# Designing a minibinder against holo-[acyl-carrier-protein] synthase

The target is holo-[acyl-carrier-protein] synthase from *Brockia lithotrophica*.

Target sequence: MHIPLAVVGIGVDIVDNRRISEILARKPKLVARLLAPCEREQFPDEPRRQGEFLAGRFALKEATAKALGTGIGGRLRFHDVRVFRTPSGAPLVELSPEARRRFPVLLYATLSHERNYSVAFVLALRIDGSGTSDEA

Starting binder sequence: SSPREILRETKEVLKEFVRKLSGSIPRLTFYAKRDGDDVEVEIEVDSPDDEPVDEAIEEFAEDIVDIVFGN

Predicted starting complex, target first:
Amino acid sequence: MHIPLAVVGIGVDIVDNRRISEILARKPKLVARLLAPCEREQFPDEPRRQGEFLAGRFALKEATAKALGTGIGGRLRFHDVRVFRTPSGAPLVELSPEARRRFPVLLYATLSHERNYSVAFVLALRIDGSGTSDEA
Amino acid sequence: SSPREILRETKEVLKEFVRKLSGSIPRLTFYAKRDGDDVEVEIEVDSPDDEPVDEAIEEFAEDIVDIVFGN
Repeated sequence: MHIPLAVVGIGVDIVDNRRISEILARKPKLVARLLAPCEREQFPDEPRRQGEFLAGRFALKEATAKALGTGIGGRLRFHDVRVFRTPSGAPLVELSPEARRRFPVLLYATLSHERNYSVAFVLALRIDGSGTSDEA
Repeated sequence: SSPREILRETKEVLKEFVRKLSGSIPRLTFYAKRDGDDVEVEIEVDSPDDEPVDEAIEEFAEDIVDIVFGN
């Protein structure tokens, strides 16, 4: 029997997609500010899908920072939190190599779109599976 | 509970909360972590109106805390 991984924290972020769409319309550089280079190929070509996409990524990145007990800023930047999709289509959140050293965690995430909102939840567990080997 | 079960249950709580919103919120965020026998919760709301939506927000936060940190 392995000891369960300890919860470091959780984060929730709920974002109005229309607010993100309005910012994007005025400041197209928002895409590069939010998305790391390795994420940018995911950005949809269809304009009406772009606001929801960015709102979802913003919500996931903010929720990640909350789960880690920090905000987006000096210790964790938008580009330090990279979002991809698993084969099943669920969000996969990964930290940059630099952030991974500061925050040795496993991240589990969900994203849903309800009404005009993007809704993100992130669960951070201590990466330390050594608790499973330290039982004596 | 497994991480997958936590995600599934939490997703449903959050979807229900958003469906029931009576007003508009531009942004809501919160975090929670265990602190001894207690759970530390911090909630931030960026609302254009200062209406007391706080009770509904606290209720869904408690539900999520119970899913994640409850027995």

All structures and binding outcomes here are computed predictions, not measurements.

## Round 1: F to M at position 30

In the binder's first strand, F30 rests against target I10 and V12 and shares a backbone hydrogen bond with V12. The substitution to M greatly enhances predicted affinity, and this variant becomes the parent sequence.

M30 keeps the same contacts, while binder T29 loses touch with target D13 and binder E44 loses its salt bridge to target K66. These changes do not explain the gain, but flexible methionine may fit this hydrophobic patch better than a rigid ring.

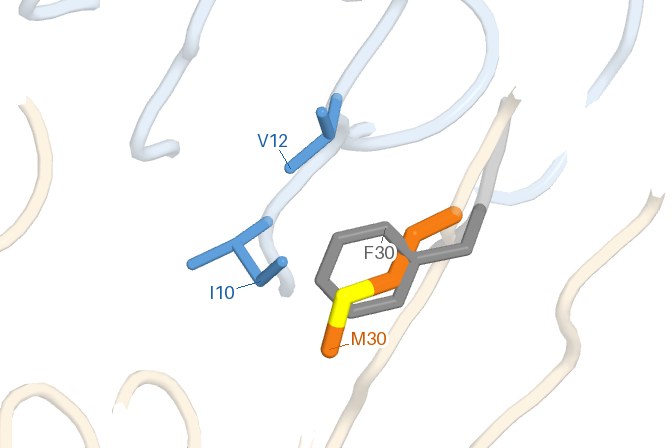
F to M at position 30, with the old side chain gray, the new one orange, and target I10 and V12 blue. These views use one predicted model apiece and draw its polar contacts as dashes; the discussion ignores those that don't recur across predictions.

## Round 2: A to M at position 32

Farther along that strand, A32 touches target I10 and hydrogen-bonds to its backbone. With M here, the binder is predicted to hold more loosely than the parent sequence, so A stays.

M32 finds no new partner. Contacts shift elsewhere, including the loss of one between binder V68 and target F121, suggesting that the extra bulk disturbs neighboring packing.

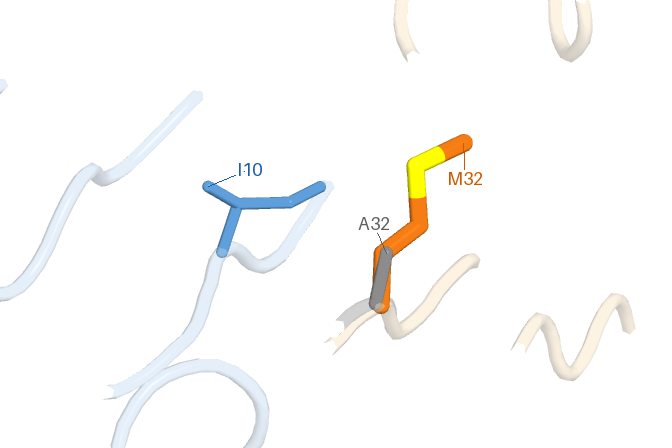
A to M at position 32, beside target I10.

## Round 3: P to F at position 26

P26 opens the binder's first strand and makes a backbone hydrogen bond with target D16. Once F replaces it, the modelled binder grips more tightly, and the substitution joins the parent sequence.

F26 retains the hydrogen bond and also lies against target R19. The benefit could come from that contact or from removing proline, whose constrained backbone often suits strands poorly.

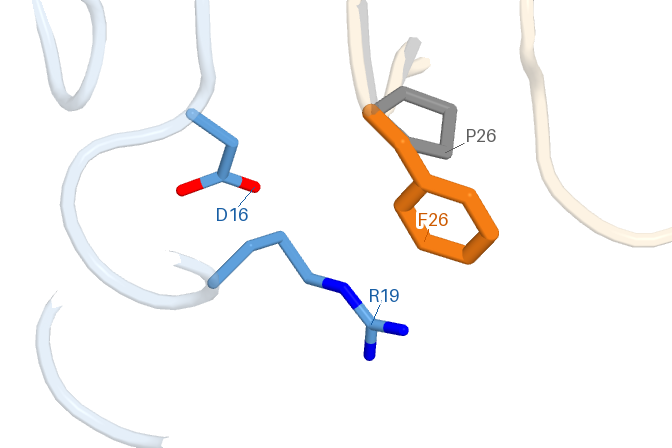
P to F at position 26, with target D16 and R19.

## Round 4: L to Y at position 7

L7, in the binder's first helix, nestles against target Y108, A109 and F121. The prediction for Y is that binding goes down, so L is retained.

Y7 trades target A109 for T110, and binder I6 loses contact with target F121. The broad ring may keep the helix from seating as well.

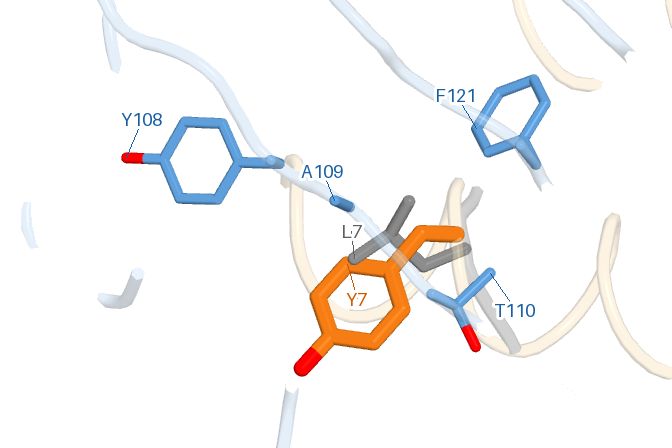
L to Y at position 7, with target Y108, A109, T110 and F121.

## Round 5: F to I at position 69

F69, in the binder's second helix, leans on target V7. Compared with the parent sequence, the computed outcome for I is a large loss, and the substitution is dropped.

I69 makes no consistent target contact, and binder L14 also separates from target V12. Isoleucine is hydrophobic too, but apparently lacks the ring's reach.

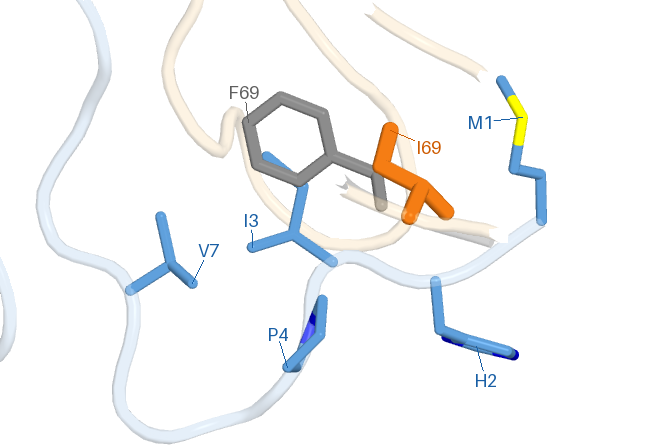
F to I at position 69, with target M1, H2, I3, P4 and V7.

## Round 6: R to H at position 27

On the binder's first strand, R27 forms salt bridges with target D13 and E62 and lies against F58. In the H variant, predicted binding is about as strong as in the parent sequence, which keeps R.

H27 hydrogen-bonds to target D13 and touches V15 and F58, perhaps compensating for the lost salt bridges.

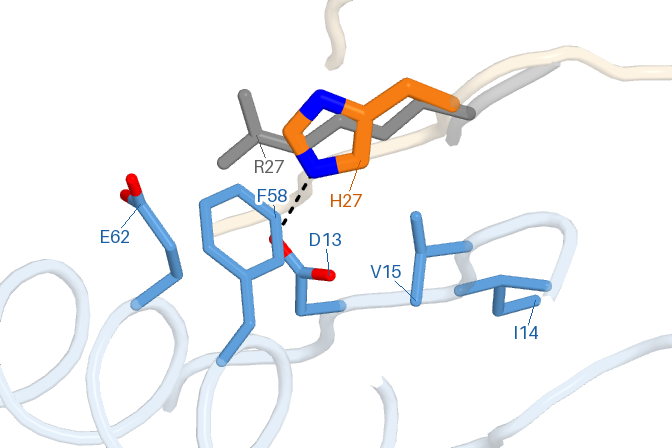
R to H at position 27, with target D13, I14, V15, F58 and E62.

## Round 7: K to D at position 11

K11, in the binder's first helix, contacts target T110. The substitution to D is roughly neutral for predicted affinity and is not carried forward.

D11 hydrogen-bonds to target S112, while binder K15 loses its salt bridge with target E114. These polar changes may offset each other.

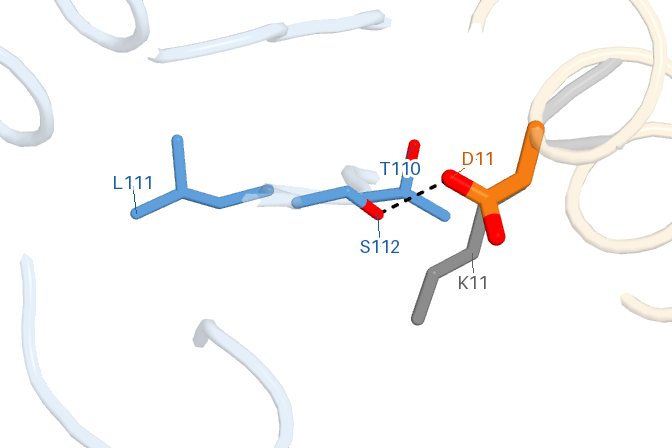
K to D at position 11, with target T110, L111 and S112.

## Round 8: I to F at position 64

I64, in the binder's second helix, only grazes target I10, V12 and F121. The F variant is expected to bind far more loosely than the parent sequence and is discarded.

F64 presses against target I10 and V12, so added contact accompanies a worse result. The contacts alone do not explain this, though the ring may crowd the patch that binder M30 occupies.

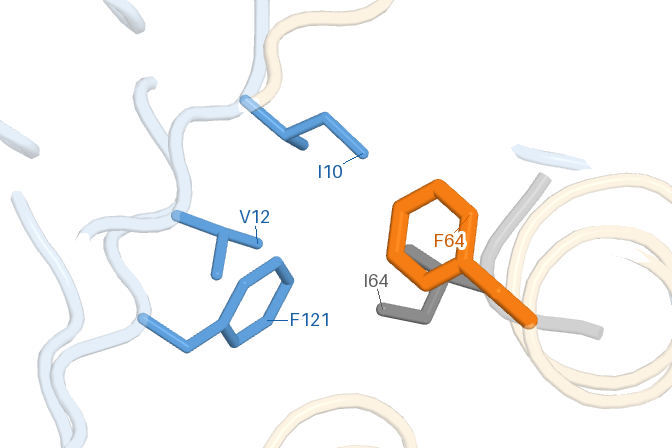
I to F at position 64, with target I10, V12 and F121.

## Round 9: K to R at position 33

K33, on the binder's first strand, brushes target V8 and G9. With R in place, the design is predicted to bind much as before, and K stays.

R33 skims those residues and target G69, probably too lightly to matter.

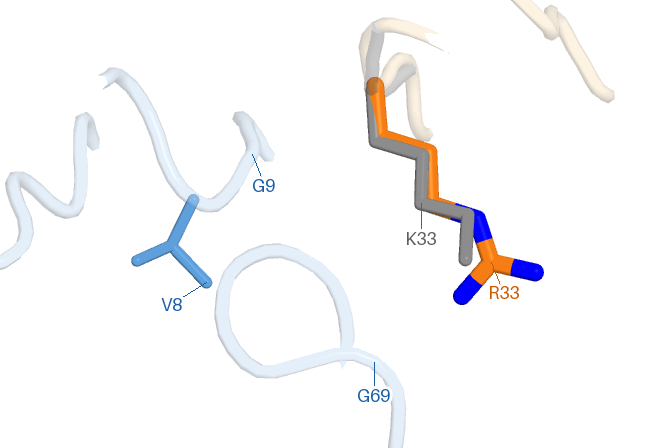
K to R at position 33, with target V8, G9 and G69.

## Round 10: T to V at position 10

T10, in the binder's first helix, sits against target F121. The computed call for V is that binding is flat, leaving the parent sequence unchanged.

V10 meets the same ring. The two side chains are similar in shape, which suggests that threonine's hydroxyl matters little here.

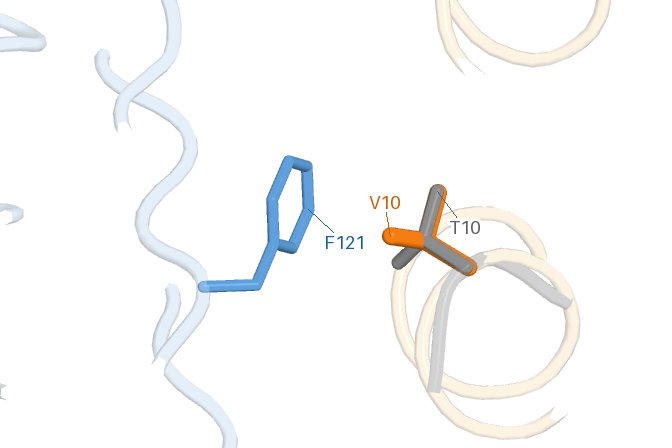
T to V at position 10, beside target F121.

## Round 11: P to V at position 3

Near the start of the binder's first helix, P3 touches target Y108 and L125. Against the parent sequence, the predicted outcome for V is a wash, so P remains.

V3 keeps target Y108 and exchanges L125 for I3 and L123, while binder I6 loses target L123. Hydrophobic contact seems to be merely redistributed.

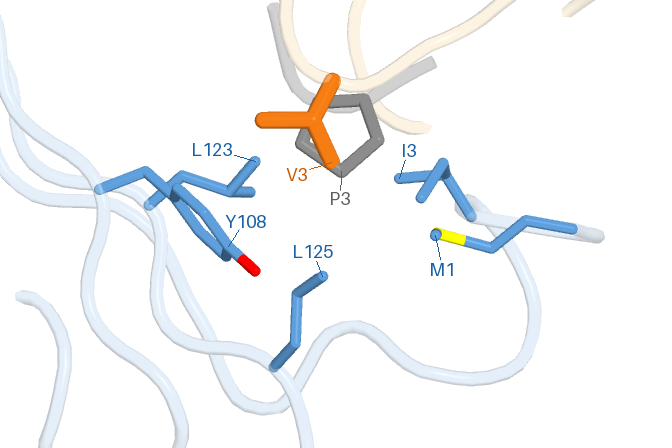
P to V at position 3, with target M1, I3, Y108, L123 and L125.

## Round 12: K to R at position 15

K15, in the binder's first helix, touches target S112 and forms a salt bridge with E114. In the R variant, modelled binding is about as strong as in the parent sequence, which retains K.

R15 preserves both interactions, as one might expect of another long, positive side chain.

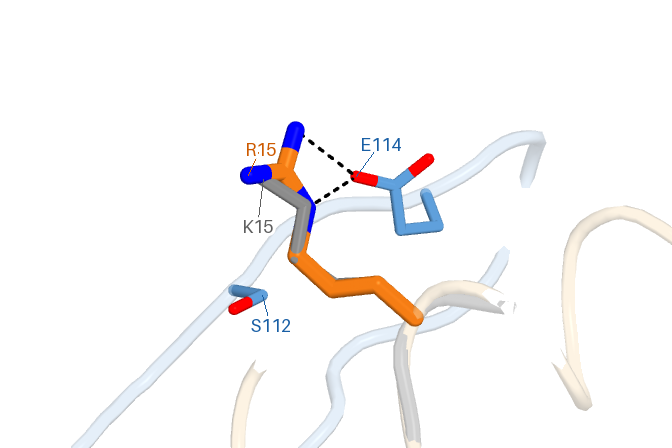
K to R at position 15, with target S112 and E114.

## Round 13: F to Y at position 17

F17, in the same binder helix, lies against target I14. The substitution to Y has little effect on predicted affinity and is not kept.

Y17 maintains that contact, and its added hydroxyl appears to find no target partner.

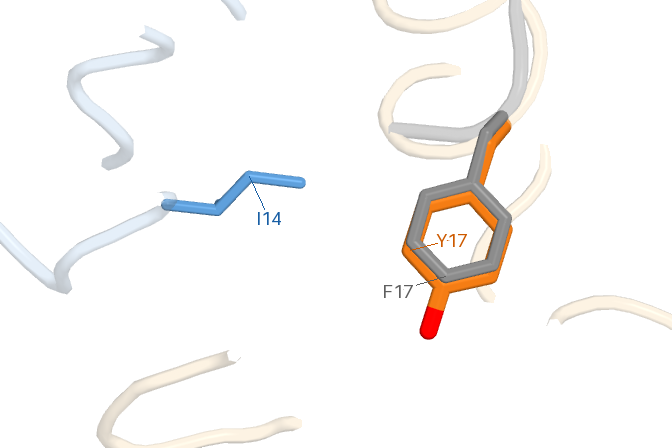
F to Y at position 17, beside target I14.

## Round 14: L to R at position 7

Binder L7 still contacts target Y108, A109 and F121. The R variant is predicted to be on par with the parent sequence, so L stays.

R7 touches target Y108, A109 and T110. Unlike tyrosine, it preserves the A109 contact, perhaps because its flexible hydrocarbon stem can stand in for leucine.

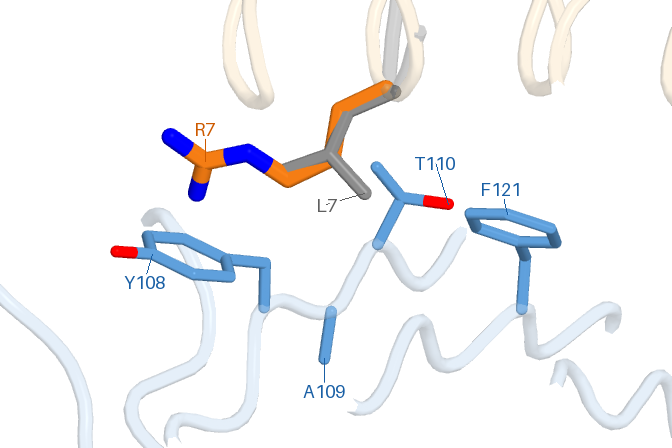
L to R at position 7, with target Y108, A109, T110 and F121.

## Round 15: F to D at position 26

Binder F26 pairs with the backbone of target D16 and rests on target R19. With D substituted, the modelled binder holds about as before, and F is retained.

D26 keeps the backbone bond and forms a salt bridge with target R19, but lies near the negative charge of target D16. Attraction and repulsion may partly cancel, and an aromatic ring seems unnecessary.

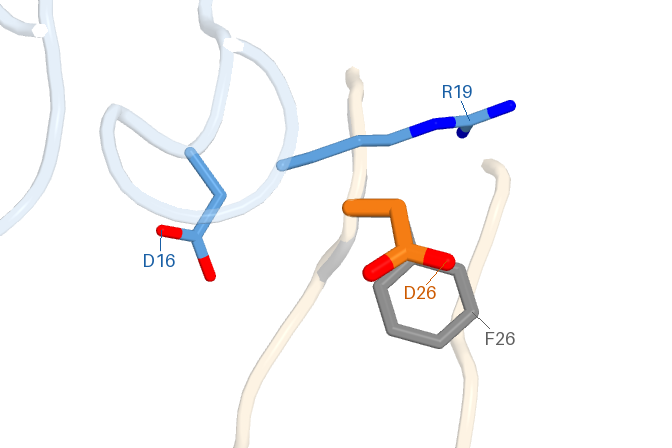
F to D at position 26, with target D16 and R19.

## Round 16: R to S at position 19

The binder's own R19, late in its first helix, forms a salt bridge with target E114. For S, predicted binding is flat, and the parent sequence stands.

S19 loses the bridge and only brushes target R115. Binder K15 still pairs with target E114, which may make a second bridge dispensable.

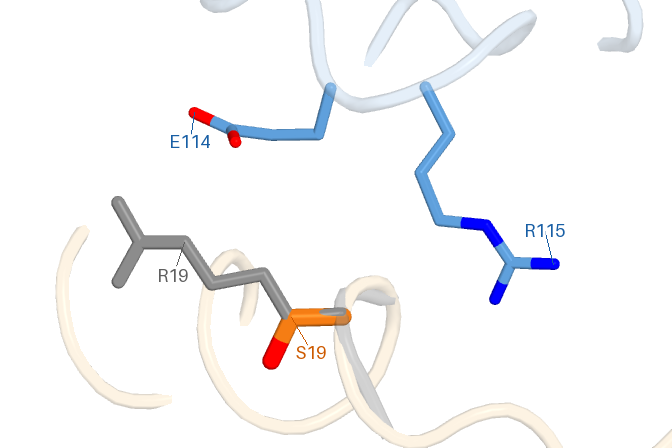
R to S at position 19, with target E114 and R115.

## Round 17: F to I at position 26

Binder F26 again starts out against target R19, with its backbone bonded to target D16. Relative to the parent sequence, the computed outcome for I is about even, so F stays.

I26 preserves both interactions. Since F, D and I perform alike, the gain in round 3 probably reflects replacing proline or reaching target R19 by any means.

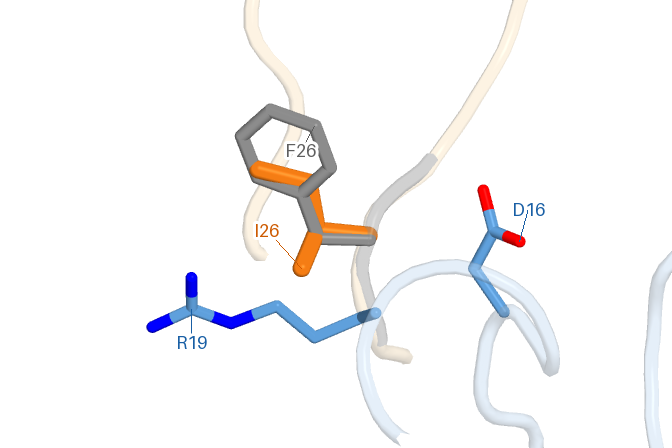
F to I at position 26, with target D16 and R19.

## Round 18: L to W at position 28

L28, on the binder's first strand, touches target I14 and hydrogen-bonds to its backbone. In the W variant, predicted binding is weaker than in the parent sequence, which keeps L.

W28 retains both interactions, but binder R27 now lies near the like-charged target K66, and binder T29 meets target D13. The bulky indole may shift the strand unfavorably.

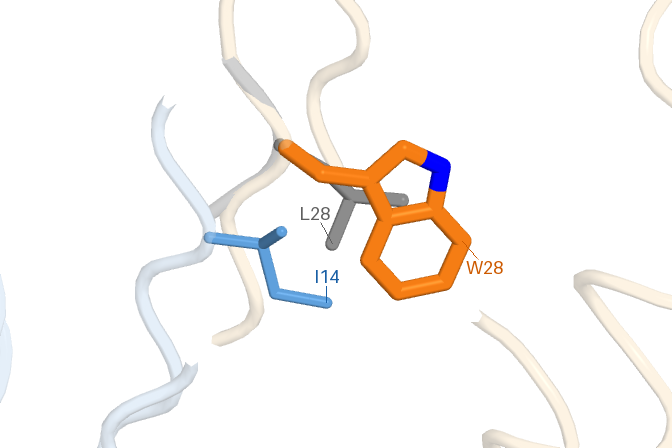
L to W at position 28, beside target I14.

## Round 19: V to I at position 18

V18, in the binder's first helix, contacts target I14, E114 and Y117, and its backbone hydrogen-bonds to target R115. The substitution to I is essentially neutral for predicted affinity and is not adopted.

I18 adds packing against target R115 and V119. There seems to be room for another carbon, but little reward for it.

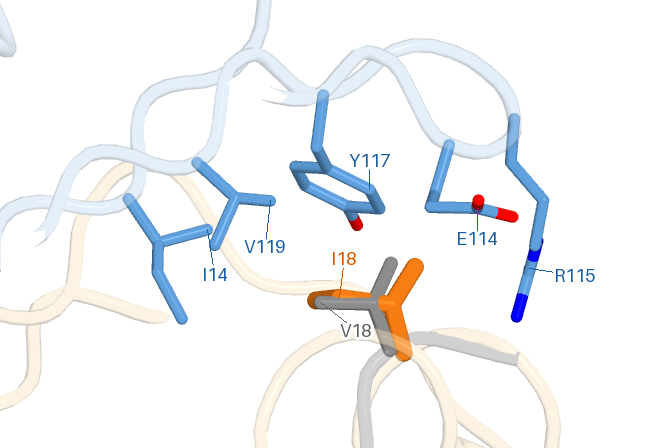
V to I at position 18, with target I14, E114, R115, Y117 and V119.

## The final design

The best design carries F to M at position 30 and P to F at position 26. It is predicted to bind far better than the starting binder, and its interface is modelled with confidence.

Final binder sequence: SSPREILRETKEVLKEFVRKLSGSIFRLTMYAKRDGDDVEVEIEVDSPDDEPVDEAIEEFAEDIVDIVFGN

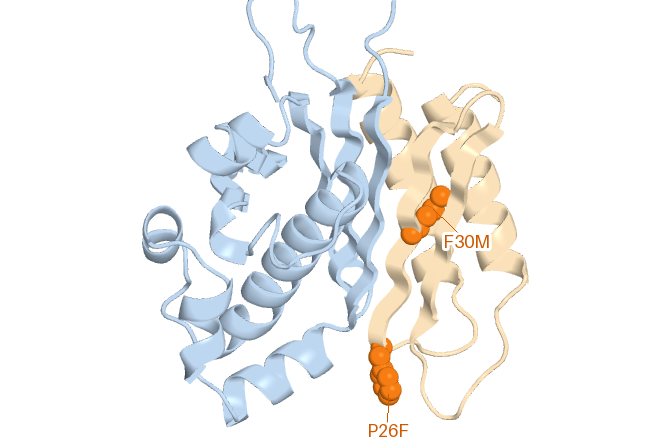
The final complex, with the target pale blue, the binder pale orange, and the substituted side chains F26 and M30 as orange spheres.

## What this target wants from a binder

The predictions favor a binder strand whose positions 26, 28, 30 and 32 pair with the backbone of target D16, I14, V12 and I10, respectively. They prefer flexible M at 30, moderately sized L at 28 and small A at 32, while F, D and I all serve at 26.

The binder's helices supply a mostly hydrophobic face. Positions 3, 6, 7 and 10 cover the area around target Y108 and F121; 14, 17 and 18 cover target V12 and I14; and 68 and 69 meet target V7, with F much preferred to I at 69. Charged binder positions 11, 15, 19 and 27 look more forgiving, each tolerating the one substitution tried.

The predictions argue against proline at binder position 26, shortening F69 to I, enlarging A32 to M, and placing aromatic rings at 7, 28, 30 or 64. Overall, they favor side chains that fit the available space over those that simply add bulk.